A Computed Minibinder Against Bacterial Methylated-DNA–Protein-Cysteine Methyltransferase

The target is the bacterial enzyme methylated-DNA–protein-cysteine methyltransferase.
Target sequence: MPSSLSLQTAYCDCLIGTFKITADQSALLSCDVVSAWPEFQLPARADHLTISEPSDNSPLLQAACAQLNDYFAGTRRQFDLPLRWQGTAFRQRVWRTLCDIPYGEVRSYGEIAAAVGQPKAARAVGQANHHNPFLIIVPCHRVIGQSGRLVGYGAGLALKAWLLAHEQGGGKTNITCIF
Starting binder sequence: MKKFTRAQQYILDGAILYAARTGNPGVIADVKELVRELAKKGYLEGVDPNDPDSIDRAYRRLREEAERREREAAQ

This is the structural model for those sequences.
Amino acid sequence: MPSSLSLQTAYCDCLIGTFKITADQSALLSCDVVSAWPEFQLPARADHLTISEPSDNSPLLQAACAQLNDYFAGTRRQFDLPLRWQGTAFRQRVWRTLCDIPYGEVRSYGEIAAAVGQPKAARAVGQANHHNPFLIIVPCHRVIGQSGRLVGYGAGLALKAWLLAHEQGGGKTNITCIF
Amino acid sequence: MKKFTRAQQYILDGAILYAARTGNPGVIADVKELVRELAKKGYLEGVDPNDPDSIDRAYRRLREEAERREREAAQ
Repeated sequence: MPSSLSLQTAYCDCLIGTFKITADQSALLSCDVVSAWPEFQLPARADHLTISEPSDNSPLLQAACAQLNDYFAGTRRQFDLPLRWQGTAFRQRVWRTLCDIPYGEVRSYGEIAAAVGQPKAARAVGQANHHNPFLIIVPCHRVIGQSGRLVGYGAGLALKAWLLAHEQGGGKTNITCIF
Repeated sequence: MKKFTRAQQYILDGAILYAARTGNPGVIADVKELVRELAKKGYLEGVDPNDPDSIDRAYRRLREEAERREREAAQ
């Protein structure tokens, strides 16, 4: 009986760092980078988790790791993973709209605001983008400033730029890397 | 002198290459600020983070190296 449902966790070693992915039995709850850029190191801890379980046997987490590695290898352009959306109705509309941005394309914050029916809410879109719970999988990196500026989060700027370069190159970024 | 991990080097290379490909002066400025911050943290030998010309030279060097590594990897 999963009334106090275990969070299941995987640590996925990818080309650009280690990603921590959490899920319940049916959907992903989060995807974040946990070993990253030198001046923007995330804590390795997941804060407090109510339950700690090995996640290497979870089919969902195994699929998420495989799809992330396929993305970094350049063989995957879209993710096929069930996501559990948590956040305000506005944030969820933004995140769902981000998923419509095609691989290799970008949109401005204003364009996303218009797409969610609130064309004057570009700053609120930026906030929603910053709180994206599914790094990479929900492509917040594809949203840029109107002038083409990345409008970043310090060390997150480098990762954002990398992801955009990776997609512009059709995924042919250093295929000799071992994962 | 601090060294980049392989993953950090890939991220830096990608950021540099993205800026170069867009040609957008604002994006280039954003990435030069990243170069400046890395120099302040001890990652870039011989780079003076308080000298804009030093940052410009570091950016160009990093771009040449990133382009070289990308060509070698695409071989």
Every structure and every outcome described here is computed, with the effect of each replacement inferred from a structure prediction model rather than measured.

The first mutant is D30Q, in the binder's second helix. In the starting design, Asp30 packs on the target's Arg149 and Leu157 and forms a salt bridge with Arg149. The predicted effect of D30Q is favorable for binding, and the mutant becomes the running best. Gln30 keeps both packing contacts, adds Leu150, and its side chain hydrogen-bonds to the backbone of Leu150. The likely reason is that a neutral amide can do more here than a carboxylate, even at the cost of the salt bridge.

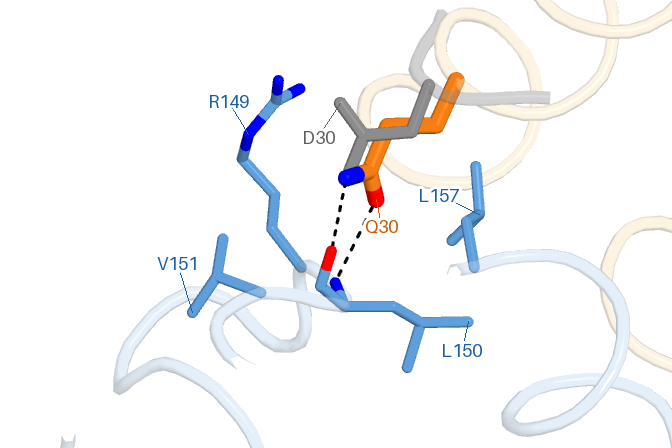
D30Q, with the old side chain in gray, the new one in orange, and the target's Arg149, Leu150, Val151 and Leu157 in blue. Dashes in these pictures mark polar contacts in a single prediction; the description keeps to bonds found in a majority of the models.

The next mutant carries A7L, near the start of the first helix, where Ala7 packs on the target's Ile16. Where A7L is made, this binder's predicted affinity slips a long way, and the running best stays as it was. The model finds no reliable placement for Leu7, so there are no new contacts to read. Leucine brings greasy bulk and no ability to hydrogen-bond, which may suit this spot poorly.

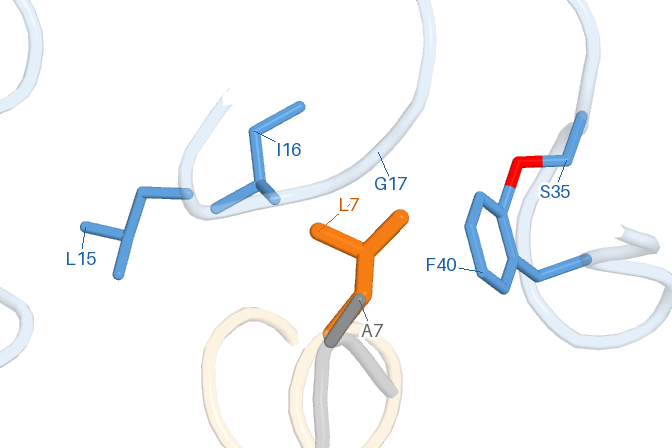
A7L, laid onto the earlier design's pose, with the target's Leu15, Ile16, Gly17, Ser35 and Phe40.

Y43E changes a loop residue after the second helix. Tyr43 makes only light contact with the target's Pro38. Looking at Y43E, the predicted binding verdict is plainly unfavorable, and the replacement is dropped. Glu43 has no lasting contact with the target, and elsewhere the binder's Tyr10 loses its packing on Ile178. A charged, non-aromatic side chain is probably a poor substitute for a ring beside proline, though the original contact is slight.

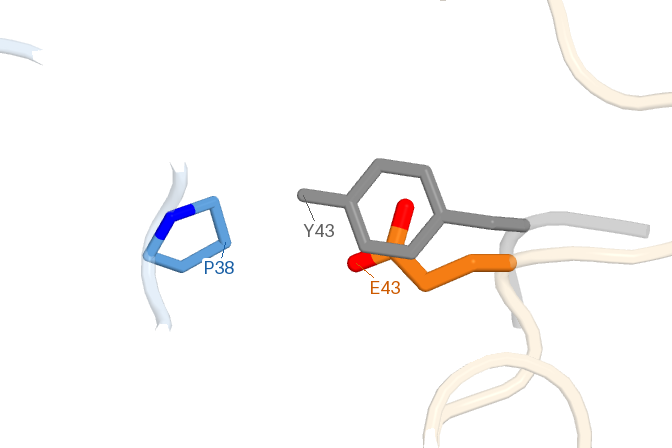
Y43E, with the target's Pro38.

A7L/Y10K pairs two replacements on the first helix. Ala7 packs on Ile16, while Tyr10 packs on the target's Leu15, Ile175 and Ile178 and makes a backbone hydrogen bond to Trp162. For the binder in complex with the target, A7L/Y10K is predicted to be a strongly affinity-reducing change, so the running best is kept. Neither new side chain is placed with confidence. A7L alone already does badly against the same running best, so the share due to Y10K is unknown; a lysine charge among such hydrophobic neighbors is unlikely to help.

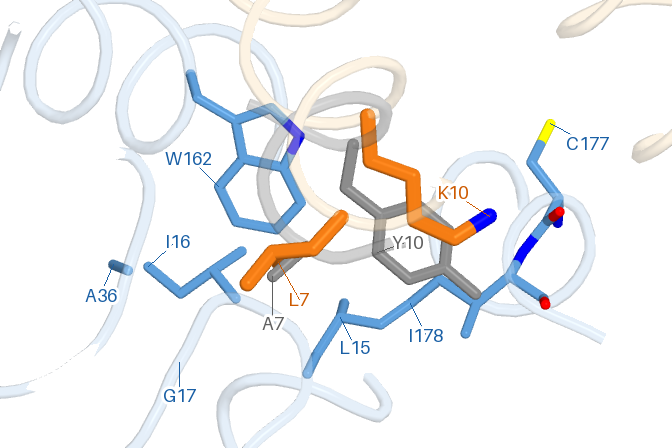
Y10K and A7L, with the target's Leu15, Ile16, Gly17, Ala36, Trp162, Cys177 and Ile178.

R21K/L38F touches two helices. Arg21, toward the end of the first, lightly touches the target's Ala165, Gln168 and Thr173; Leu38, on the second, packs on Trp37. If R21K/L38F is engineered into this binder, the target is expected to find it a much looser partner, and the mutant is set aside. Again no trustworthy pose emerges. The first replacement keeps its positive charge and the second stays hydrophobic, so the contacts do not explain the size of the loss, nor which replacement causes it.

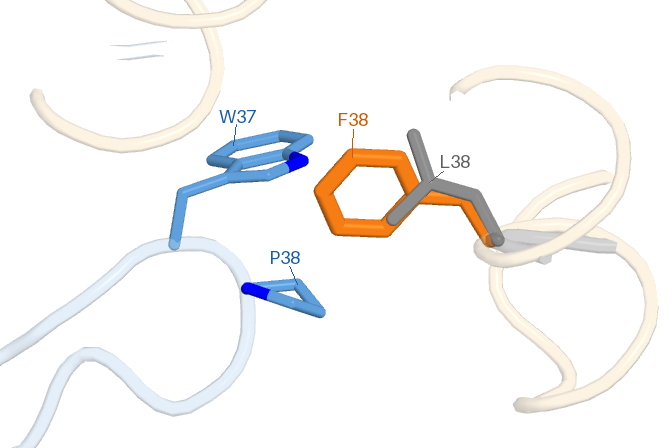
L38F, laid onto the earlier design's pose, with the target's Trp37 and Pro38.

A7Q returns to the position where Ala7 packs on Ile16. In the presence of A7Q, predicted binding to the target appears enhanced, and this mutant becomes the running best. Gln7 still packs on Ile16, and its side chain now hydrogen-bonds to the backbone of Leu15 and Ile16. Nearby, Tyr10 gains packing on Ile16, Trp162 and Cys177 but gives up its backbone hydrogen bond to Trp162. Glutamine is about as large as leucine, so size alone does not decide this position; the polar amide is the more likely benefit.

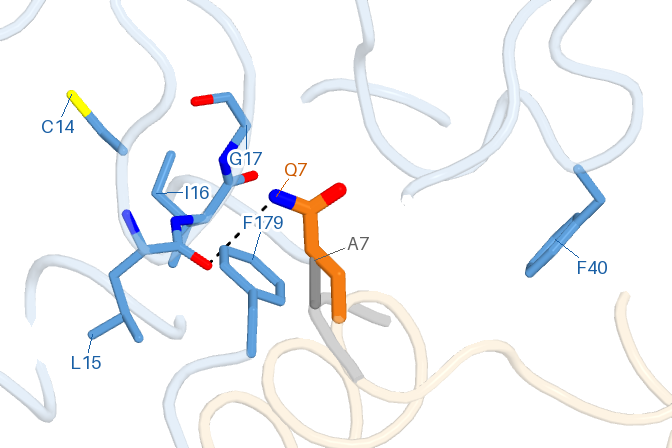
A7Q, with the target's Cys14, Leu15, Ile16, Gly17, Phe40 and Phe179.

I11V/L38F alters two hydrophobic residues. Ile11, on the first helix, packs on the target's Ile16, Trp37 and Ala158; Leu38 packs on Trp37 and Phe40. The predicted effect of I11V/L38F is strongly unfavorable for binding, and the running best stands. Val11 holds all its old contacts and adds Trp162, whereas Phe38 keeps Phe40 but loses Trp37, and Tyr10 loses Ile16. The lost contact with Trp37 may matter, but the two replacements are not separated.

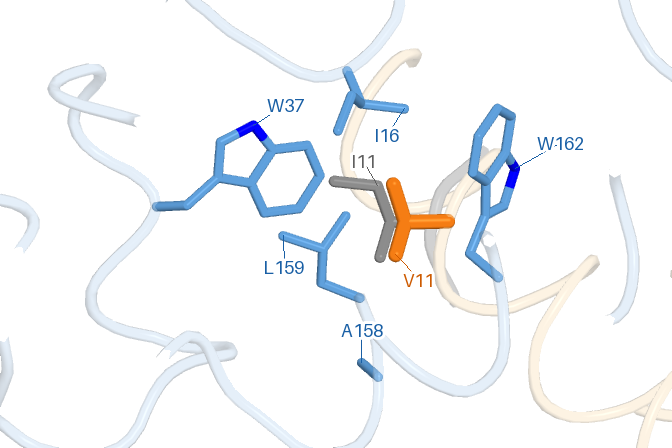
I11V, with the target's Ile16, Trp37, Ala158, Leu159 and Trp162.

N24L lies in the loop between the first two helices, where the side chain of Asn24 hydrogen-bonds to the backbone of the target's Ser147. Where N24L is made, predicted affinity falls steeply, and the replacement is not kept. Leu24 only brushes Ser147 and Gly148. The neighboring Gly26 also loses its backbone hydrogen bond to Arg149, and Tyr10 trades its packing on Ile16 for a backbone hydrogen bond to Trp162. The probable reason is simple: leucine's side chain cannot form the hydrogen bond that asparagine supplies.

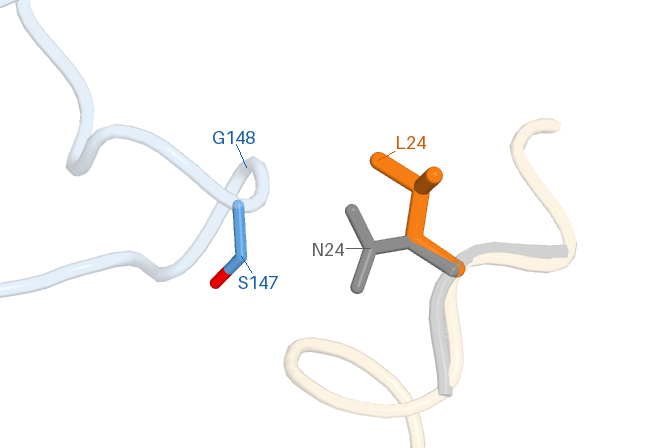
N24L, with the target's Ser147 and Gly148.

Q8E adds a negative charge on the first helix, where Gln8 packs on the target's Trp37. Looking at Q8E, the predicted binding verdict is neutral, so the running best is unchanged. Glu8 still packs on Trp37, although Tyr10 loses Cys177 and Ala73, on the third helix, loses a backbone hydrogen bond to Thr176. Glutamine and glutamate are similar in size, which probably lets either one cover the tryptophan.

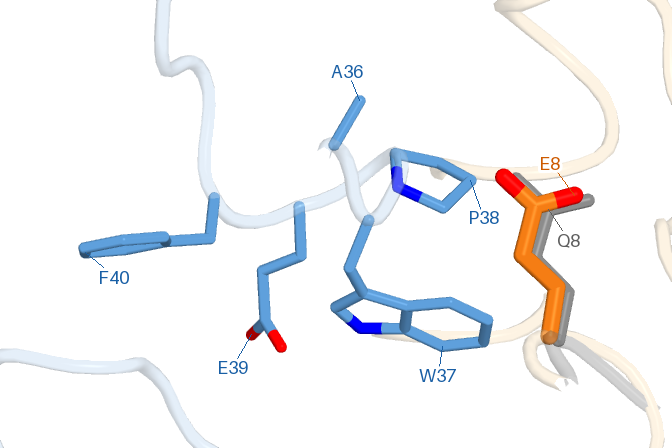
Q8E, with the target's Ala36, Trp37, Pro38, Glu39 and Phe40.

Q8L/A15V makes the first helix more hydrophobic. Gln8 packs on Trp37, and Ala15 lightly touches the target's Ala158, Ala161 and Trp162. For the binder in complex with the target, Q8L/A15V is predicted to be a severely affinity-reducing change, and it is not carried forward. Neither new residue settles into a dependable position. Losing polarity at one site or adding bulk at the other could be responsible, and this mutant cannot say which.

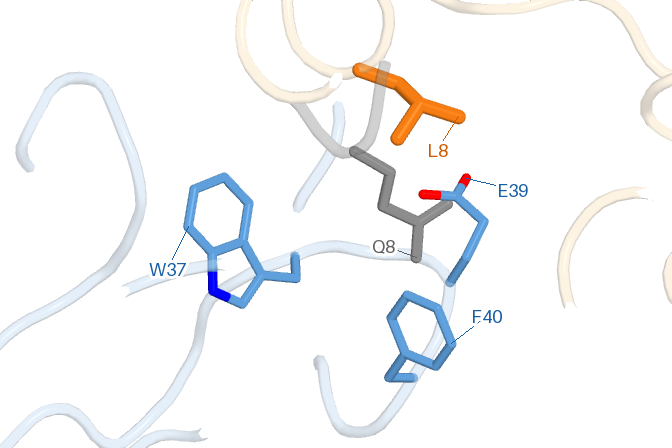
Q8L, with the target's Trp37, Glu39 and Phe40.

Y18I/L34Y removes one aromatic ring and introduces another. Tyr18, on the first helix, packs on the target's Leu150, Ala161, Leu164, Ala165 and Gln168; Leu34, on the second, packs on Ala158. If Y18I/L34Y is engineered into this binder, the target is predicted to find it a far looser partner, and the running best remains. The model gives no confident placement for either residue. Isoleucine is smaller than the tyrosine it replaces and may not span so broad a patch, but L34Y could equally be at fault.

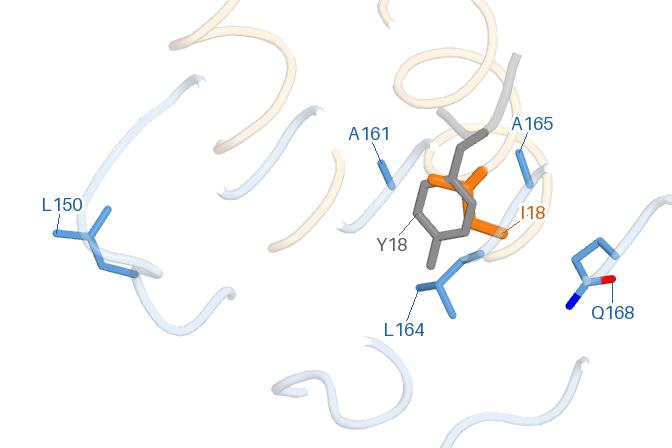
Y18I, with the target's Leu150, Ala161, Leu164, Ala165 and Gln168.

R21E reverses a charge at the edge of the interface, where Arg21 lightly touches the target's Ala165 and Thr173. In the presence of R21E, predicted binding appears greatly diminished, and the mutant is discarded. Glu21 has no reliable pose. The charge reversal is the obvious suspect, yet contacts this slight do not account for so large a drop.

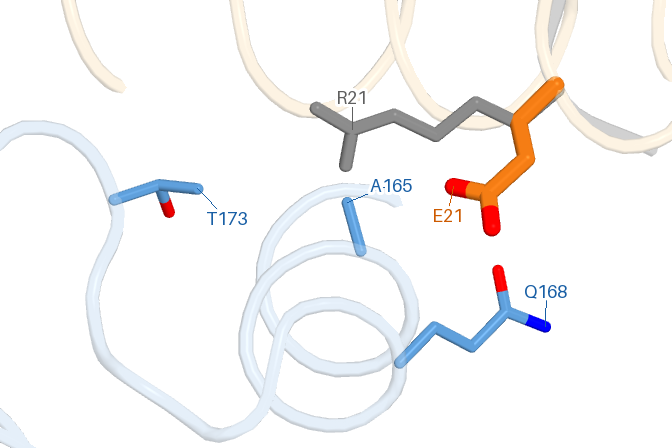
R21E, laid onto the earlier design's pose, with the target's Ala165, Gln168 and Thr173.

Q8K places a positive charge where Gln8 packs on Trp37. The predicted effect of Q8K is strongly unfavorable for binding, and the running best is retained. Lys8 still packs on Trp37, while Tyr10 loses Ile16 and Ala73 loses its backbone hydrogen bond to Thr176. That last loss also accompanies the neutral Q8E, so it is a weak explanation. The positive charge itself may be unwelcome, though the contacts do not show why.

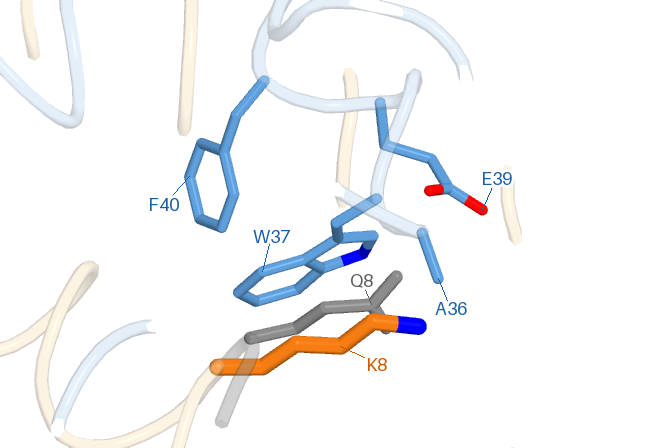
Q8K, with the target's Ala36, Trp37, Glu39 and Phe40.

Y10F/V31I makes two conservative replacements. Tyr10 packs on the target's Leu15, Ile16, Trp162, Asn174 and Cys177, and its side chain hydrogen-bonds to the backbone of Thr173 and Asn174. Val31, on the second helix, has no lasting contact. Where Y10F/V31I is made, this binder's predicted affinity climbs, and the mutant becomes the running best. Phe10 packs on Leu15, Trp162, Thr173 and Ile178, and Ile31 reaches Leu157. Elsewhere, Ile11 gains Phe40, Ala15 gains Ala158, and Ala73 packs on Asn174 but loses its backbone hydrogen bond to Thr176. Added hydrophobic contact probably outweighs the lost tyrosine hydrogen bonds, but the credit cannot be divided.

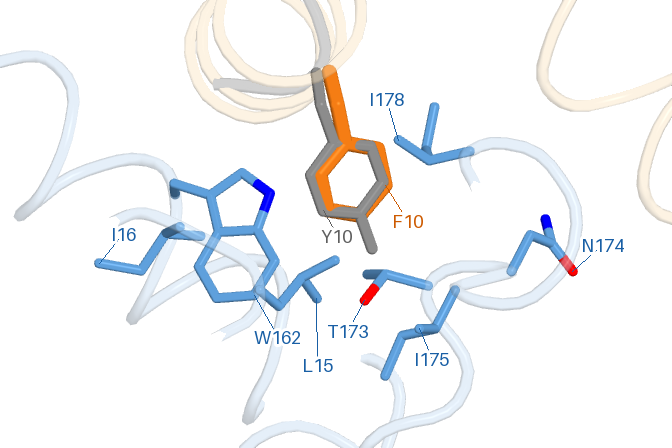
Y10F, with the target's Leu15, Ile16, Trp162, Thr173, Asn174, Ile175 and Ile178.

Q8E/R60D combines a replacement beside Trp37, where Gln8 packs, with one on the third helix, where Arg60 has no lasting contact. Looking at Q8E/R60D, the predicted binding verdict is neutral, and the running best is kept. Glu8 still packs on Trp37, Asp60 remains without steady contact, and Ile11 loses Phe40. A side chain that does not touch the target has little obvious means of changing the interface directly.

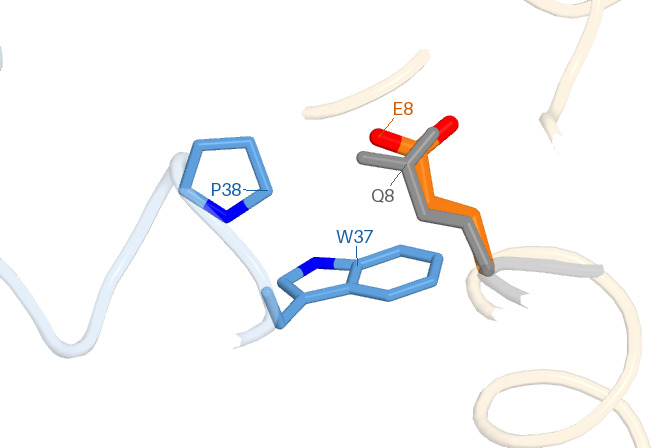
Q8E, with the target's Trp37 and Pro38.

The overall best is therefore the mutant that joins D30Q, A7Q and Y10F/V31I, and it is predicted to bind far better than the starting design.
Final binder sequence: MKKFTRQQQFILDGAILYAARTGNPGVIAQIKELVRELAKKGYLEGVDPNDPDSIDRAYRRLREEAERREREAAQ

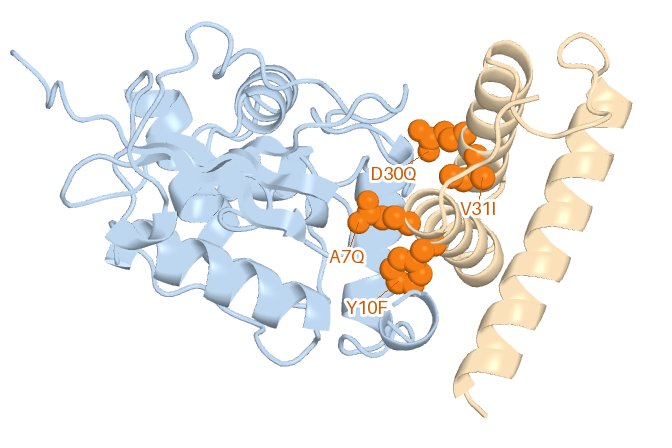
The whole final complex, with the target in pale blue, the binder in pale orange, and the side chains that differ from the start as orange spheres.

For this target, the predictions favor a binder whose first two helices combine hydrophobic packing with a few well-placed polar side chains. Position 7 favors glutamine, which can reach the backbone around Leu15, over alanine or leucine. Position 24 favors asparagine for the backbone of Ser147, and a leucine there is best avoided. Position 30 favors glutamine over aspartate beside Arg149 and Leu150. Position 8, against Trp37, accepts glutamine or glutamate but not lysine; leucine fails there only in company with A15V, so its own effect is open.

The hydrophobic core of the interface comes from Phe10, Ile11, Tyr18, Ile31, Leu34 and Leu38, which meet target residues such as Leu15, Trp37, Leu157, Ala158 and Leu164. Phenylalanine at 10 and isoleucine at 31 are favored as a pair. Changes at 11, 18, 34 and 38 all coincide with large predicted losses, but always in combinations, so keeping the original residues is the cautious choice rather than a proven need. At the rim, the predictions favor keeping Tyr43 over glutamate and Arg21 over glutamate, even though both touch the target only lightly.